# Mutations in a minibinder against a Marinomonas Fis family transcriptional regulator

The binder covers a surface of the Marinomonas Fis family transcriptional regulator where a helix runs beside a β-strand, bordered by residues from the C-terminal region. This surface mixes hydrophobic side chains with polar and charged groups. The starting design is a helical minibinder of 80 residues.

Target sequence: MVESSREVTLPACSSLLCIFMKKSDKKIDNALRSALTNVCEAALGKVDGFVWLTHVVNYNAFPNSLKIICVFETDEALANAIGAKQDDFFYLLINRELSAVNIQLNKLRQQVGFDTEEACERSHGGKWNERLAKLQPSMKLH

Starting binder sequence: SEEEEEKAARALAILAGVPESEFEELLDDLRALYRLVKSGMTIHWLDMRILKARFEGKERFAELLKRYRAIAERRAREAQ

In silico complex, binder last:
């Protein structure tokens, strides 16, 4: 039971829930999430400053609508990774893991982006749901 | 504020079923969970953060995230 005299605002269901999806889209989403989890695990072991990744997608325009965002802790960590060409590691790994689940991205390098917790804190108070919504306003966050 | 963050951590402890006897031990983990909750995270986000916590050897934090994930998933189903 939740004690609520000074209630913490917990995430609304729209922030934690994919809004109602067709069964075919759910199957693609499950495969995508599995592949991206594998990417995240491999990158955590190899890329300093990398924290996590996520995606936004409109299944009515999949796969071209898919955007994958690789998030680093700080602007400096991201800049260092880019200077060391570690973005190439993400492109290679994402392509490999998506291919393993039969997902092909036509413009992979345009569909993979990089961001930071620091930038999100600065511009959106740390609210990733608000920041990611600007990428594709008609899309559901995953 | 630090005081607001601690109040939020106590509310999250109650929600996640953390016994009061464990609260002080888990306070920093509960603060970290609160910051994640404020970010508006999705279920997949929680799975990514659980993976990170385990990679860092933070098994207590990973377990806390799992408890919260189960609650968030149940609330999402009930809202349909």
């Amino acid at each position: 039971m939740v004690e609520s005299s000074r209630e913490v605002t917990l995430p609304a269901c729209s922030s934690l829930l994919c809004i109602f999806m067709k069964k075919s889209d759910k199957k693609i989403d499950n495969a995508l999430r599995s592949a991206l989890t594998n990417v995240c695990e491999a990158a955590l072991g190899k890329v300093d400053g990398f924290v996590w990744l996520t995606h936004v997608v409109n299944y009515n325009a999949f796969p071209n609508s898919l955007k994958i965002i690789c998030v680093f802790e700080t602007d400096e960590a991201l800049a260092n990774a880019i200077g060391a060409k570690q973005d190439d590691f993400f492109y290679l790994l994402i392509n490999r893991e998506l291919s393993a689940v039969n997902i092909q991205l036509n413009k992979l390098r345009q569909q993979v982006g990089f961001d930071t917790e620091e930038a999100c804190e600065r511009s959106h108070g740390g609210k990733w749901n608000e920041r990611l919504a600007k990428l594709q306003p008609s899309m559901k966050l995953h | 504020s630090e005081e607001e963050e601690e109040k939020a951590a106590r509310a999250l402890a109650i929600l996640a079923g953390v016994p009061e006897s464990e609260f002080e031990e888990l306070l920093d983990d509960l603060r970290a969970l609160y910051r994640l909750v404020k970010s508006g995270m999705t279920i997949h986000w929680l799975d990514m953060r659980i993976l990170k916590a385990r990679f860092e050897g933070k098994e207590r934090f990973a377990e806390l995230l799992k408890r919260y994930r189960a609650i968030a998933e149940r609330r999402a189903r009930e809202a349909q």

All structures and changes in binding described here come from computational prediction, and none is measured experimentally. Each variant is made from, and compared with, the best design so far, called the reference. Mutations are always in the binder.

## Variant 1: M48L

M48, in binder helix 3, rests against target L36, T37, C40 and L53. Leucine is predicted to destabilize the complex severely and is not kept. The model cannot place this variant reliably, so the cause is uncertain. A shorter, branched side chain may fit poorly as the starting design is seated.

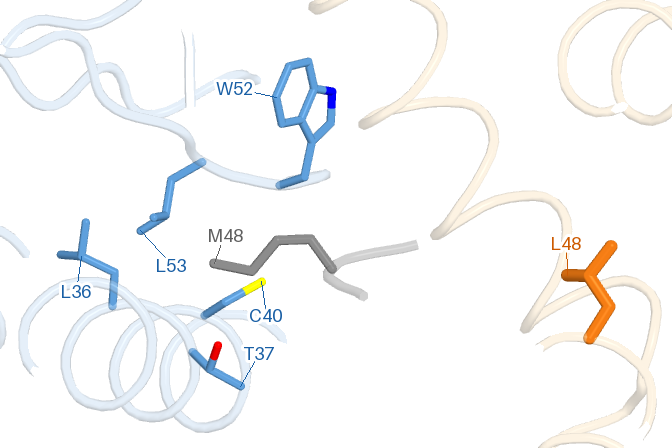
M48L laid onto the reference pose, with the old side chain in gray, the new one in orange and target L36, T37, C40, W52 and L53 in blue. Only one of the repeated predictions is pictured each time, with dashes for its possible hydrogen bonds; some don't hold up in repeat predictions, and the text doesn't count them.

## Variant 2: I14L

I14, in binder helix 1, touches target V2 and E3. Predicted binding is essentially unchanged with leucine, and the reference stays. L14 has no persistent partner, suggesting that this contact with the target's N-terminus contributes little.

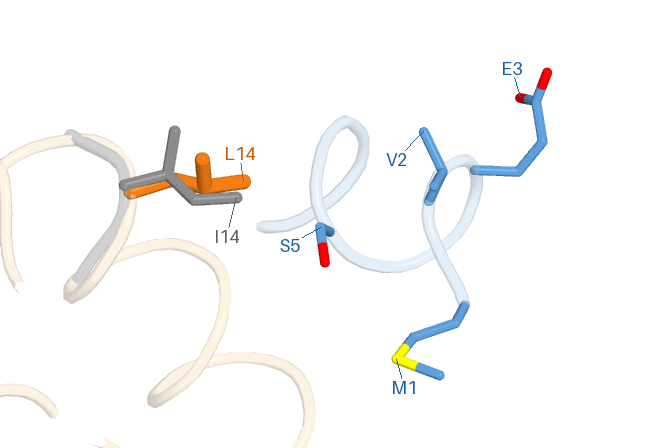
I14L with target M1, V2, E3 and S5.

## Variant 3: W45Q/A76E

W45, in binder helix 3, contacts target W52, T54, W128 and L132, while A76 in helix 4 touches target L17. Predicted binding is improved, and both mutations enter the reference.

The binder shifts, and Q45 stays against target W52 and T54, adding a hydrogen bond to T54. Binder E76 meets target C18. Binder M48 exchanges target L36 for W52, and binder K52 leaves target L44. An amide may suit the threonine hydroxyl better than a bulky indole does, but the effects of the two mutations cannot be separated.

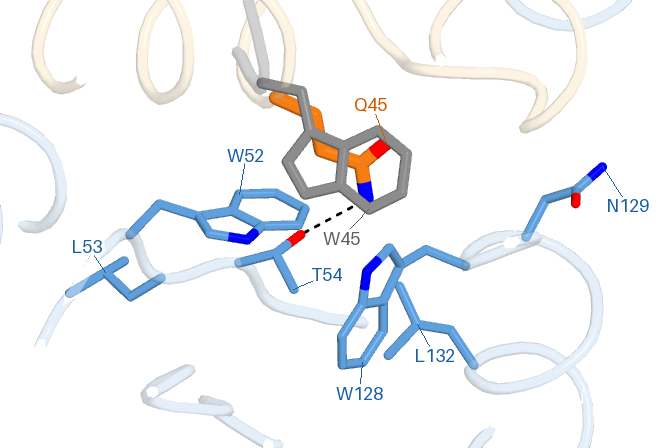
W45Q with target W52, L53, T54, W128, N129 and L132.

## Variant 4: R49E

R49, in binder helix 3, lies against target W52 and forms a salt bridge with target E117. Predicted affinity falls sharply with glutamate, so arginine stays. No dependable pose emerges, but reversing the charge probably turns attraction to E117 into repulsion.

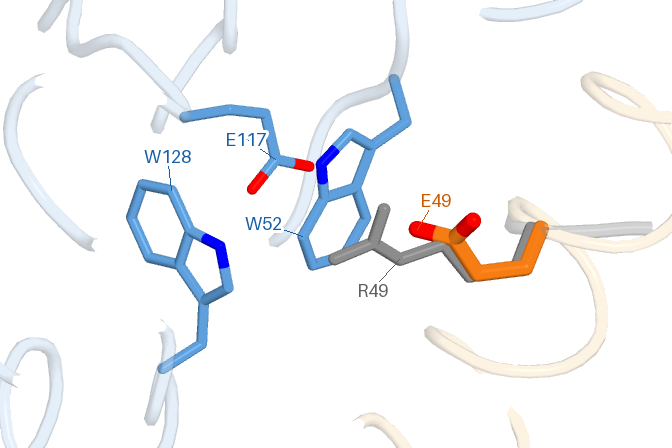
R49E laid onto the reference pose, with target W52, E117 and W128.

## Variant 5: M48F

Binder M48 now contacts target T37, C40, W52 and L53. By the model, the phenylalanine variant is less likely to bind, and it is set aside. F48 reaches target L36, T37, C40 and L53, but the binder moves and its H44 loses the hydrogen bonds to target R33 and T37. The rigid ring may fit only by displacing these neighboring interactions.

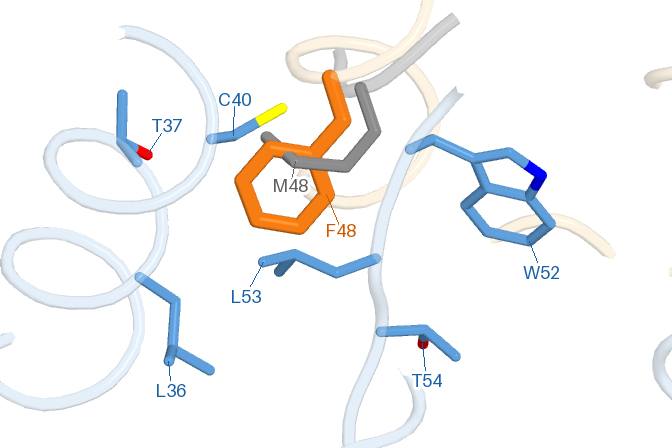
M48F with target L36, T37, C40, W52, L53 and T54.

## Variant 6: F55I/Y68A

F55, in binder helix 3, covers target L44 and G45, and Y68 in helix 4 touches target L10. Predicted binding is greatly reduced, and neither mutation is kept. The modelled placement is unreliable. Losing either aromatic ring could be responsible, through poorer packing at the interface or within the binder.

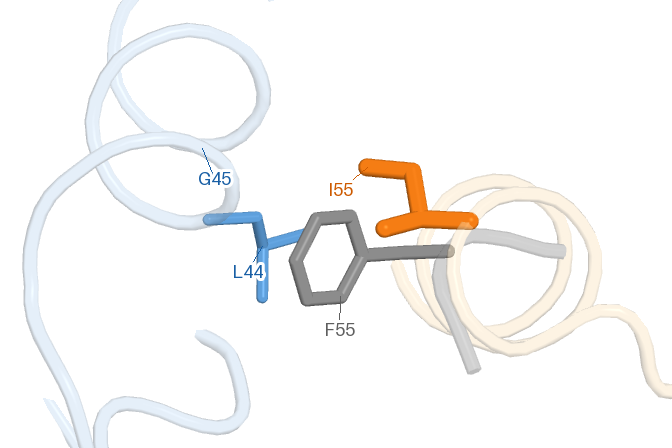
F55I with target L44 and G45.

## Variant 7: H44K

H44, in binder helix 3, leans on target R33 and hydrogen-bonds to its backbone and to target T37. Lysine is predicted to destabilize the complex strongly and is dropped. The model finds no convincing arrangement. Lysine probably cannot reproduce the hydrogen-bond geometry of the imidazole, and it would bring a positive charge close to R33.

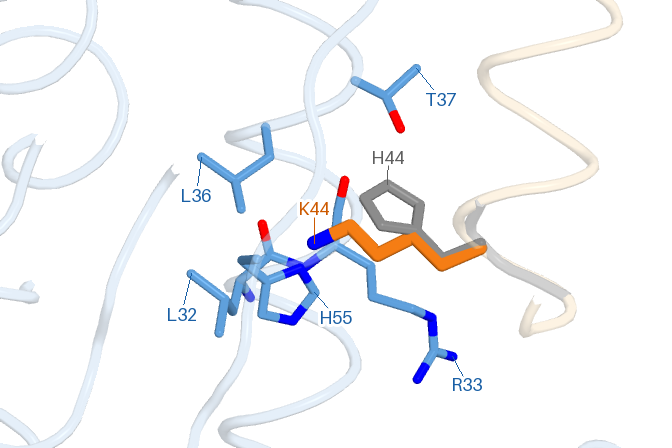
H44K laid onto the reference pose, with target L32, R33, L36, T37 and H55.

## Variant 8: V37H

V37, in binder helix 2, only grazes target V8, T9 and L10. Histidine leaves predicted affinity about level, and the reference stands. H37 contacts target L10, and binder L15 reaches target V8, but extra contact with this N-terminal stretch appears to add little.

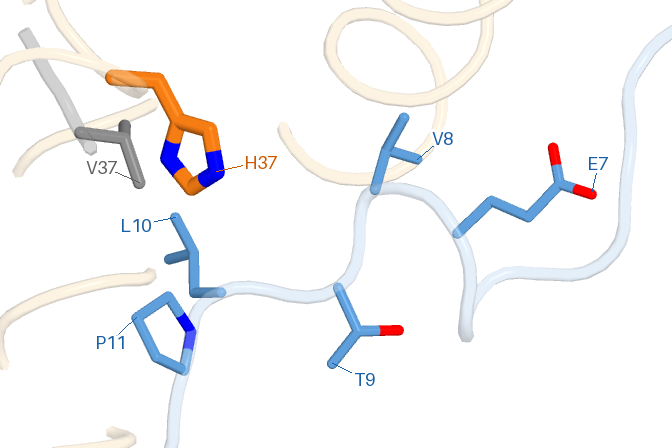
V37H with target E7, V8, T9, L10 and P11.

## Variant 9: H44Q

Glutamine replaces binder H44, the hydrogen-bond partner of target T37 and the R33 backbone. Predicted binding is reduced, so histidine remains. Q44 still touches R33 but loses those bonds, although binder M48 regains target L36. Since a neutral replacement also does worse, the shape and bonding of histidine probably matter in addition to charge.

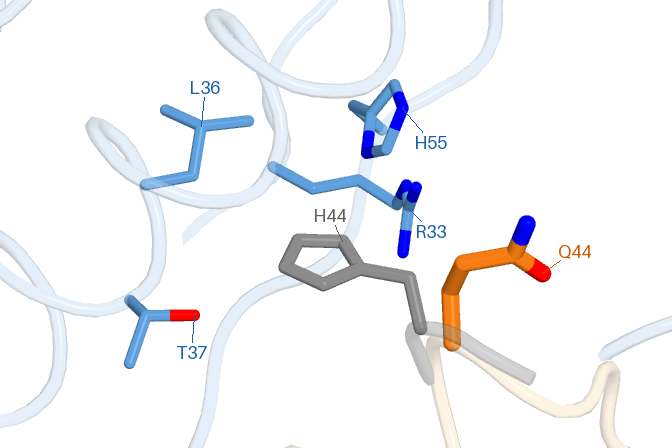
H44Q with target R33, L36, T37 and H55.

## Variant 10: S39G

S39, in the binder loop before helix 3, touches target K127 and makes backbone hydrogen bonds with target N129. Predicted affinity rises sharply with glycine, and this variant becomes the reference.

G39 itself only brushes K127 and N129. However, the binder shifts, and both its G40 backbone and Q45 gain hydrogen bonds to N129. Glycine allows backbone angles that are unfavorable for other residues, which may let the loop and helix 3 settle into a better position.

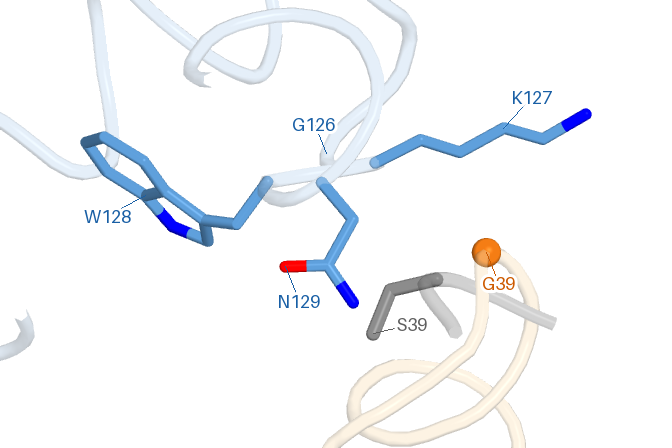
S39G with target G126, K127, W128 and N129.

## Variant 11: T42D

T42, in the same binder loop, sits against target L141 and H142. The aspartate variant is much less likely to bind, by the model, and is not retained. D42 holds no lasting contact. In the altered pose, binder H44 gains target L36 and H55, but binder G40 and Q45 lose their bonds to target N129. A carboxylate may be poorly suited to packing beside L141, unsettling the loop.

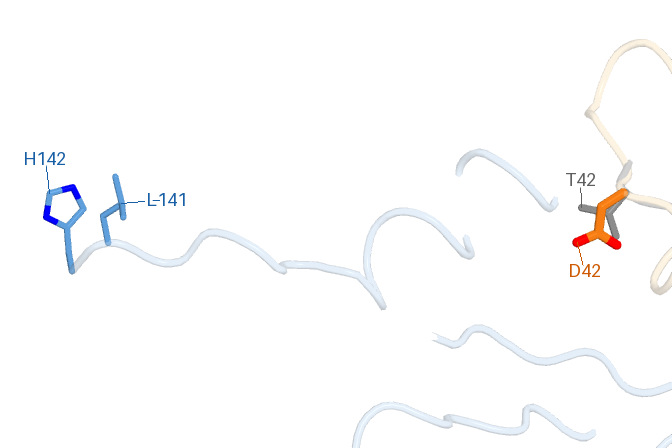
T42D with target L141 and H142.

## Variant 12: G40L/Q80Y

Binder G40 bonds to target N129 through its backbone, whereas the binder's terminal Q80 has no consistent partner. Predicted affinity falls, and the pair is discarded.

L40 only skims target A12, W52 and N129, while Y80 meets target C18. As the pose changes, binder G39 forms backbone bonds with target W128 and N129, and binder M41 touches N129, but binder Q45 loses its bond there. Leucine may force a less favorable loop shape, although Q80Y could also contribute.

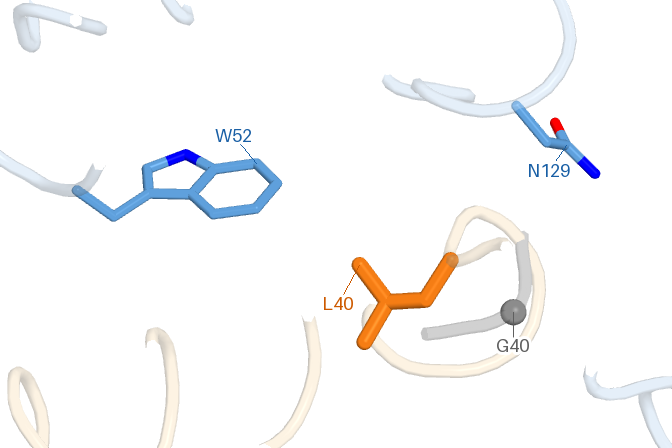
G40L with target W52 and N129.

## Variant 13: G39N

Binder G39 makes only glancing contact with target K127 and N129. Asparagine is predicted to destabilize the complex, so glycine stays. N39 rests against K127, a gain in contact that does not explain the result. As with serine, a side chain here may restrict the loop.

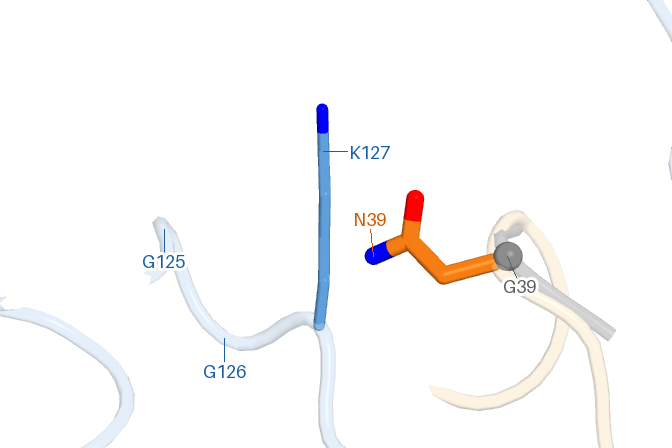
G39N with target G125, G126 and K127, the reference binder laid onto the variant's pose.

## Variant 14: F55G

Glycine replaces binder F55, whose ring lies over target L44 and G45. Predicted binding is reduced, and phenylalanine is retained. G55 makes no stable contact, so the loss probably reflects an uncovered hydrophobic patch and perhaps a less stable helix.

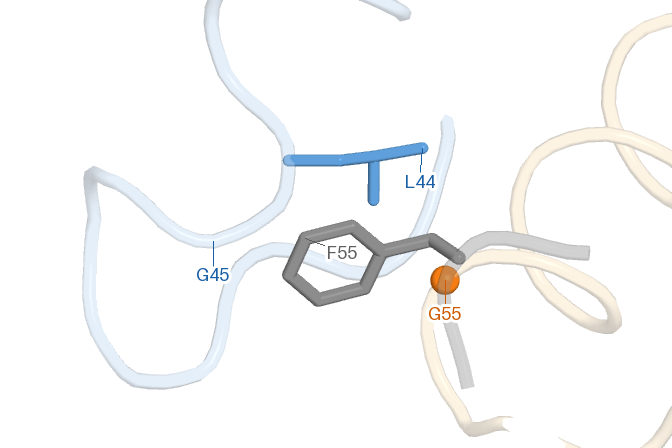
F55G with target L44 and G45.

## Variant 15: G39Q/K52M

Binder G39 lightly touches target K127 and N129, and K52 in binder helix 3 contacts target V51. The model rates this variant far less likely to bind, and the reference is unchanged. There is no trustworthy pose to interpret. A stiffer loop would fit the other results at position 39, but removal of the lysine may matter too.

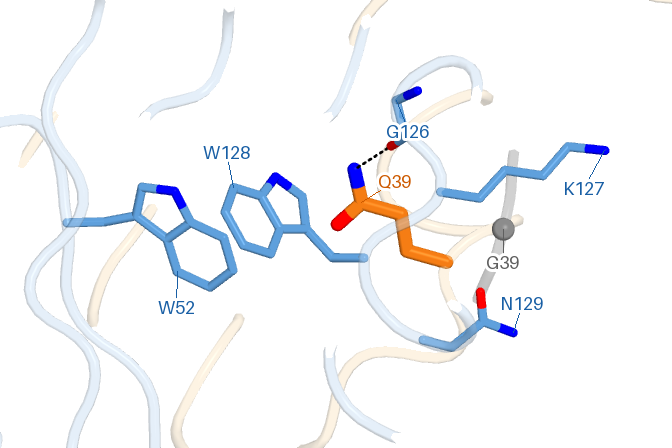
G39Q with target W52, G126, K127, W128 and N129.

## Variant 16: M48L

In the current reference, binder M48 contacts target T37, C40 and W52. Leucine is predicted to stabilize the complex and is carried forward.

L48 keeps those partners and adds target L53, while a shift brings binder L51 and K52 against target L44. The same mutation greatly reduces predicted binding in the starting design. The intervening S39G/W45Q/A76E mutations probably reseat helix 3 so that a compact leucine fits, though no variant shows which of them is needed.

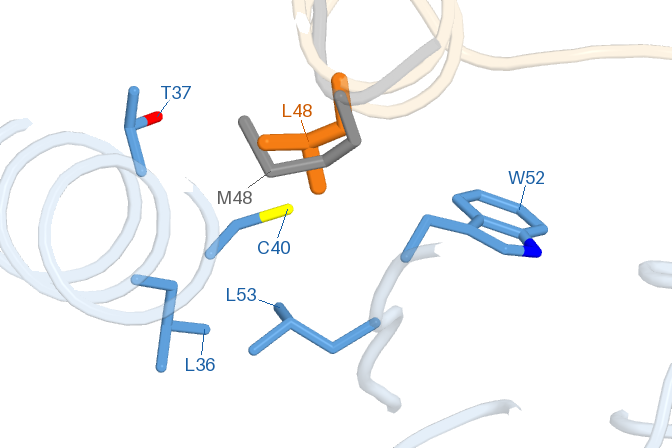
M48L with target L36, T37, C40, W52 and L53.

## Variant 17: H44K

Binder H44 still lies against target R33, bonded to its backbone and to target T37. With lysine, predicted affinity falls steeply, and the reference holds. The model again gives no reliable placement, suggesting that the preference for histidine persists despite the changes around it.

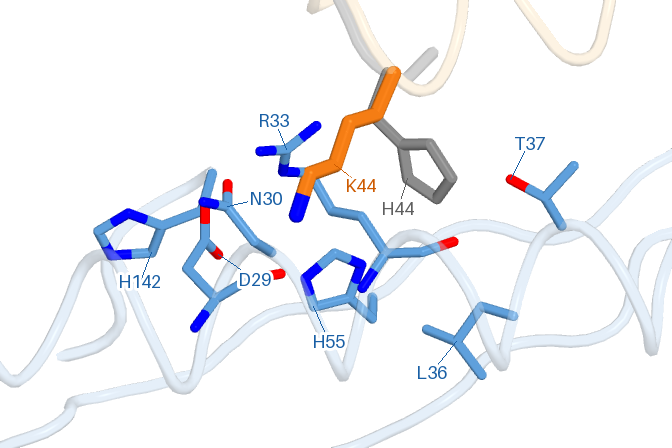
H44K laid onto the reference pose, with target residues including R33, L36, T37 and H55.

## The S39G/W45Q/M48L/A76E design

Variant 16 is the best design overall. Its predicted binding is greatly improved over the start, and its interface is modelled with confidence.

Final binder sequence: SEEEEEKAARALAILAGVPESEFEELLDDLRALYRLVKGGMTIHQLDLRILKARFEGKERFAELLKRYRAIAERREREAQ

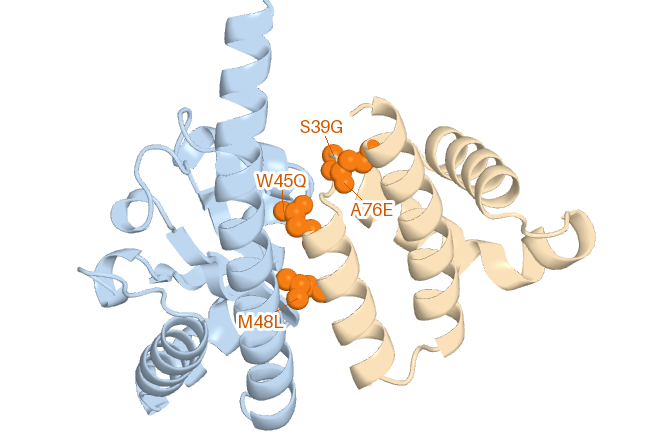
The final complex, with the target in pale blue, the binder in pale orange and side chains that differ from the start as orange spheres.

## What the predictions favor

The predictions favor an interface carried by binder helix 3 and the preceding loop. Binder L48, L51 and F55 cover a largely hydrophobic strip that includes target C40, L44, G45, W52 and L53. Position 48 prefers a medium-sized nonpolar side chain, with the choice between leucine and methionine depending on the rest of the binder. Position 55 does best with its aromatic ring.

Specific polar contacts flank this strip: binder H44 with target T37 and the R33 backbone, and binder R49 with target E117. Binder Q45 bonds to target T54 and N129, although its benefit is seen only together with A76E. In the loop, the model favors glycine at 39, a G40 backbone that reaches target N129, and threonine at 42 against the target's C-terminus.

The predictions argue against acidic residues at binder positions 42 and 49, lysine or glutamine at 44, phenylalanine at 48, a side chain at 39 and loss of the ring at 55. Adjusting contacts with the target's N-terminal stretch through binder positions 14 and 37 offers little expected gain.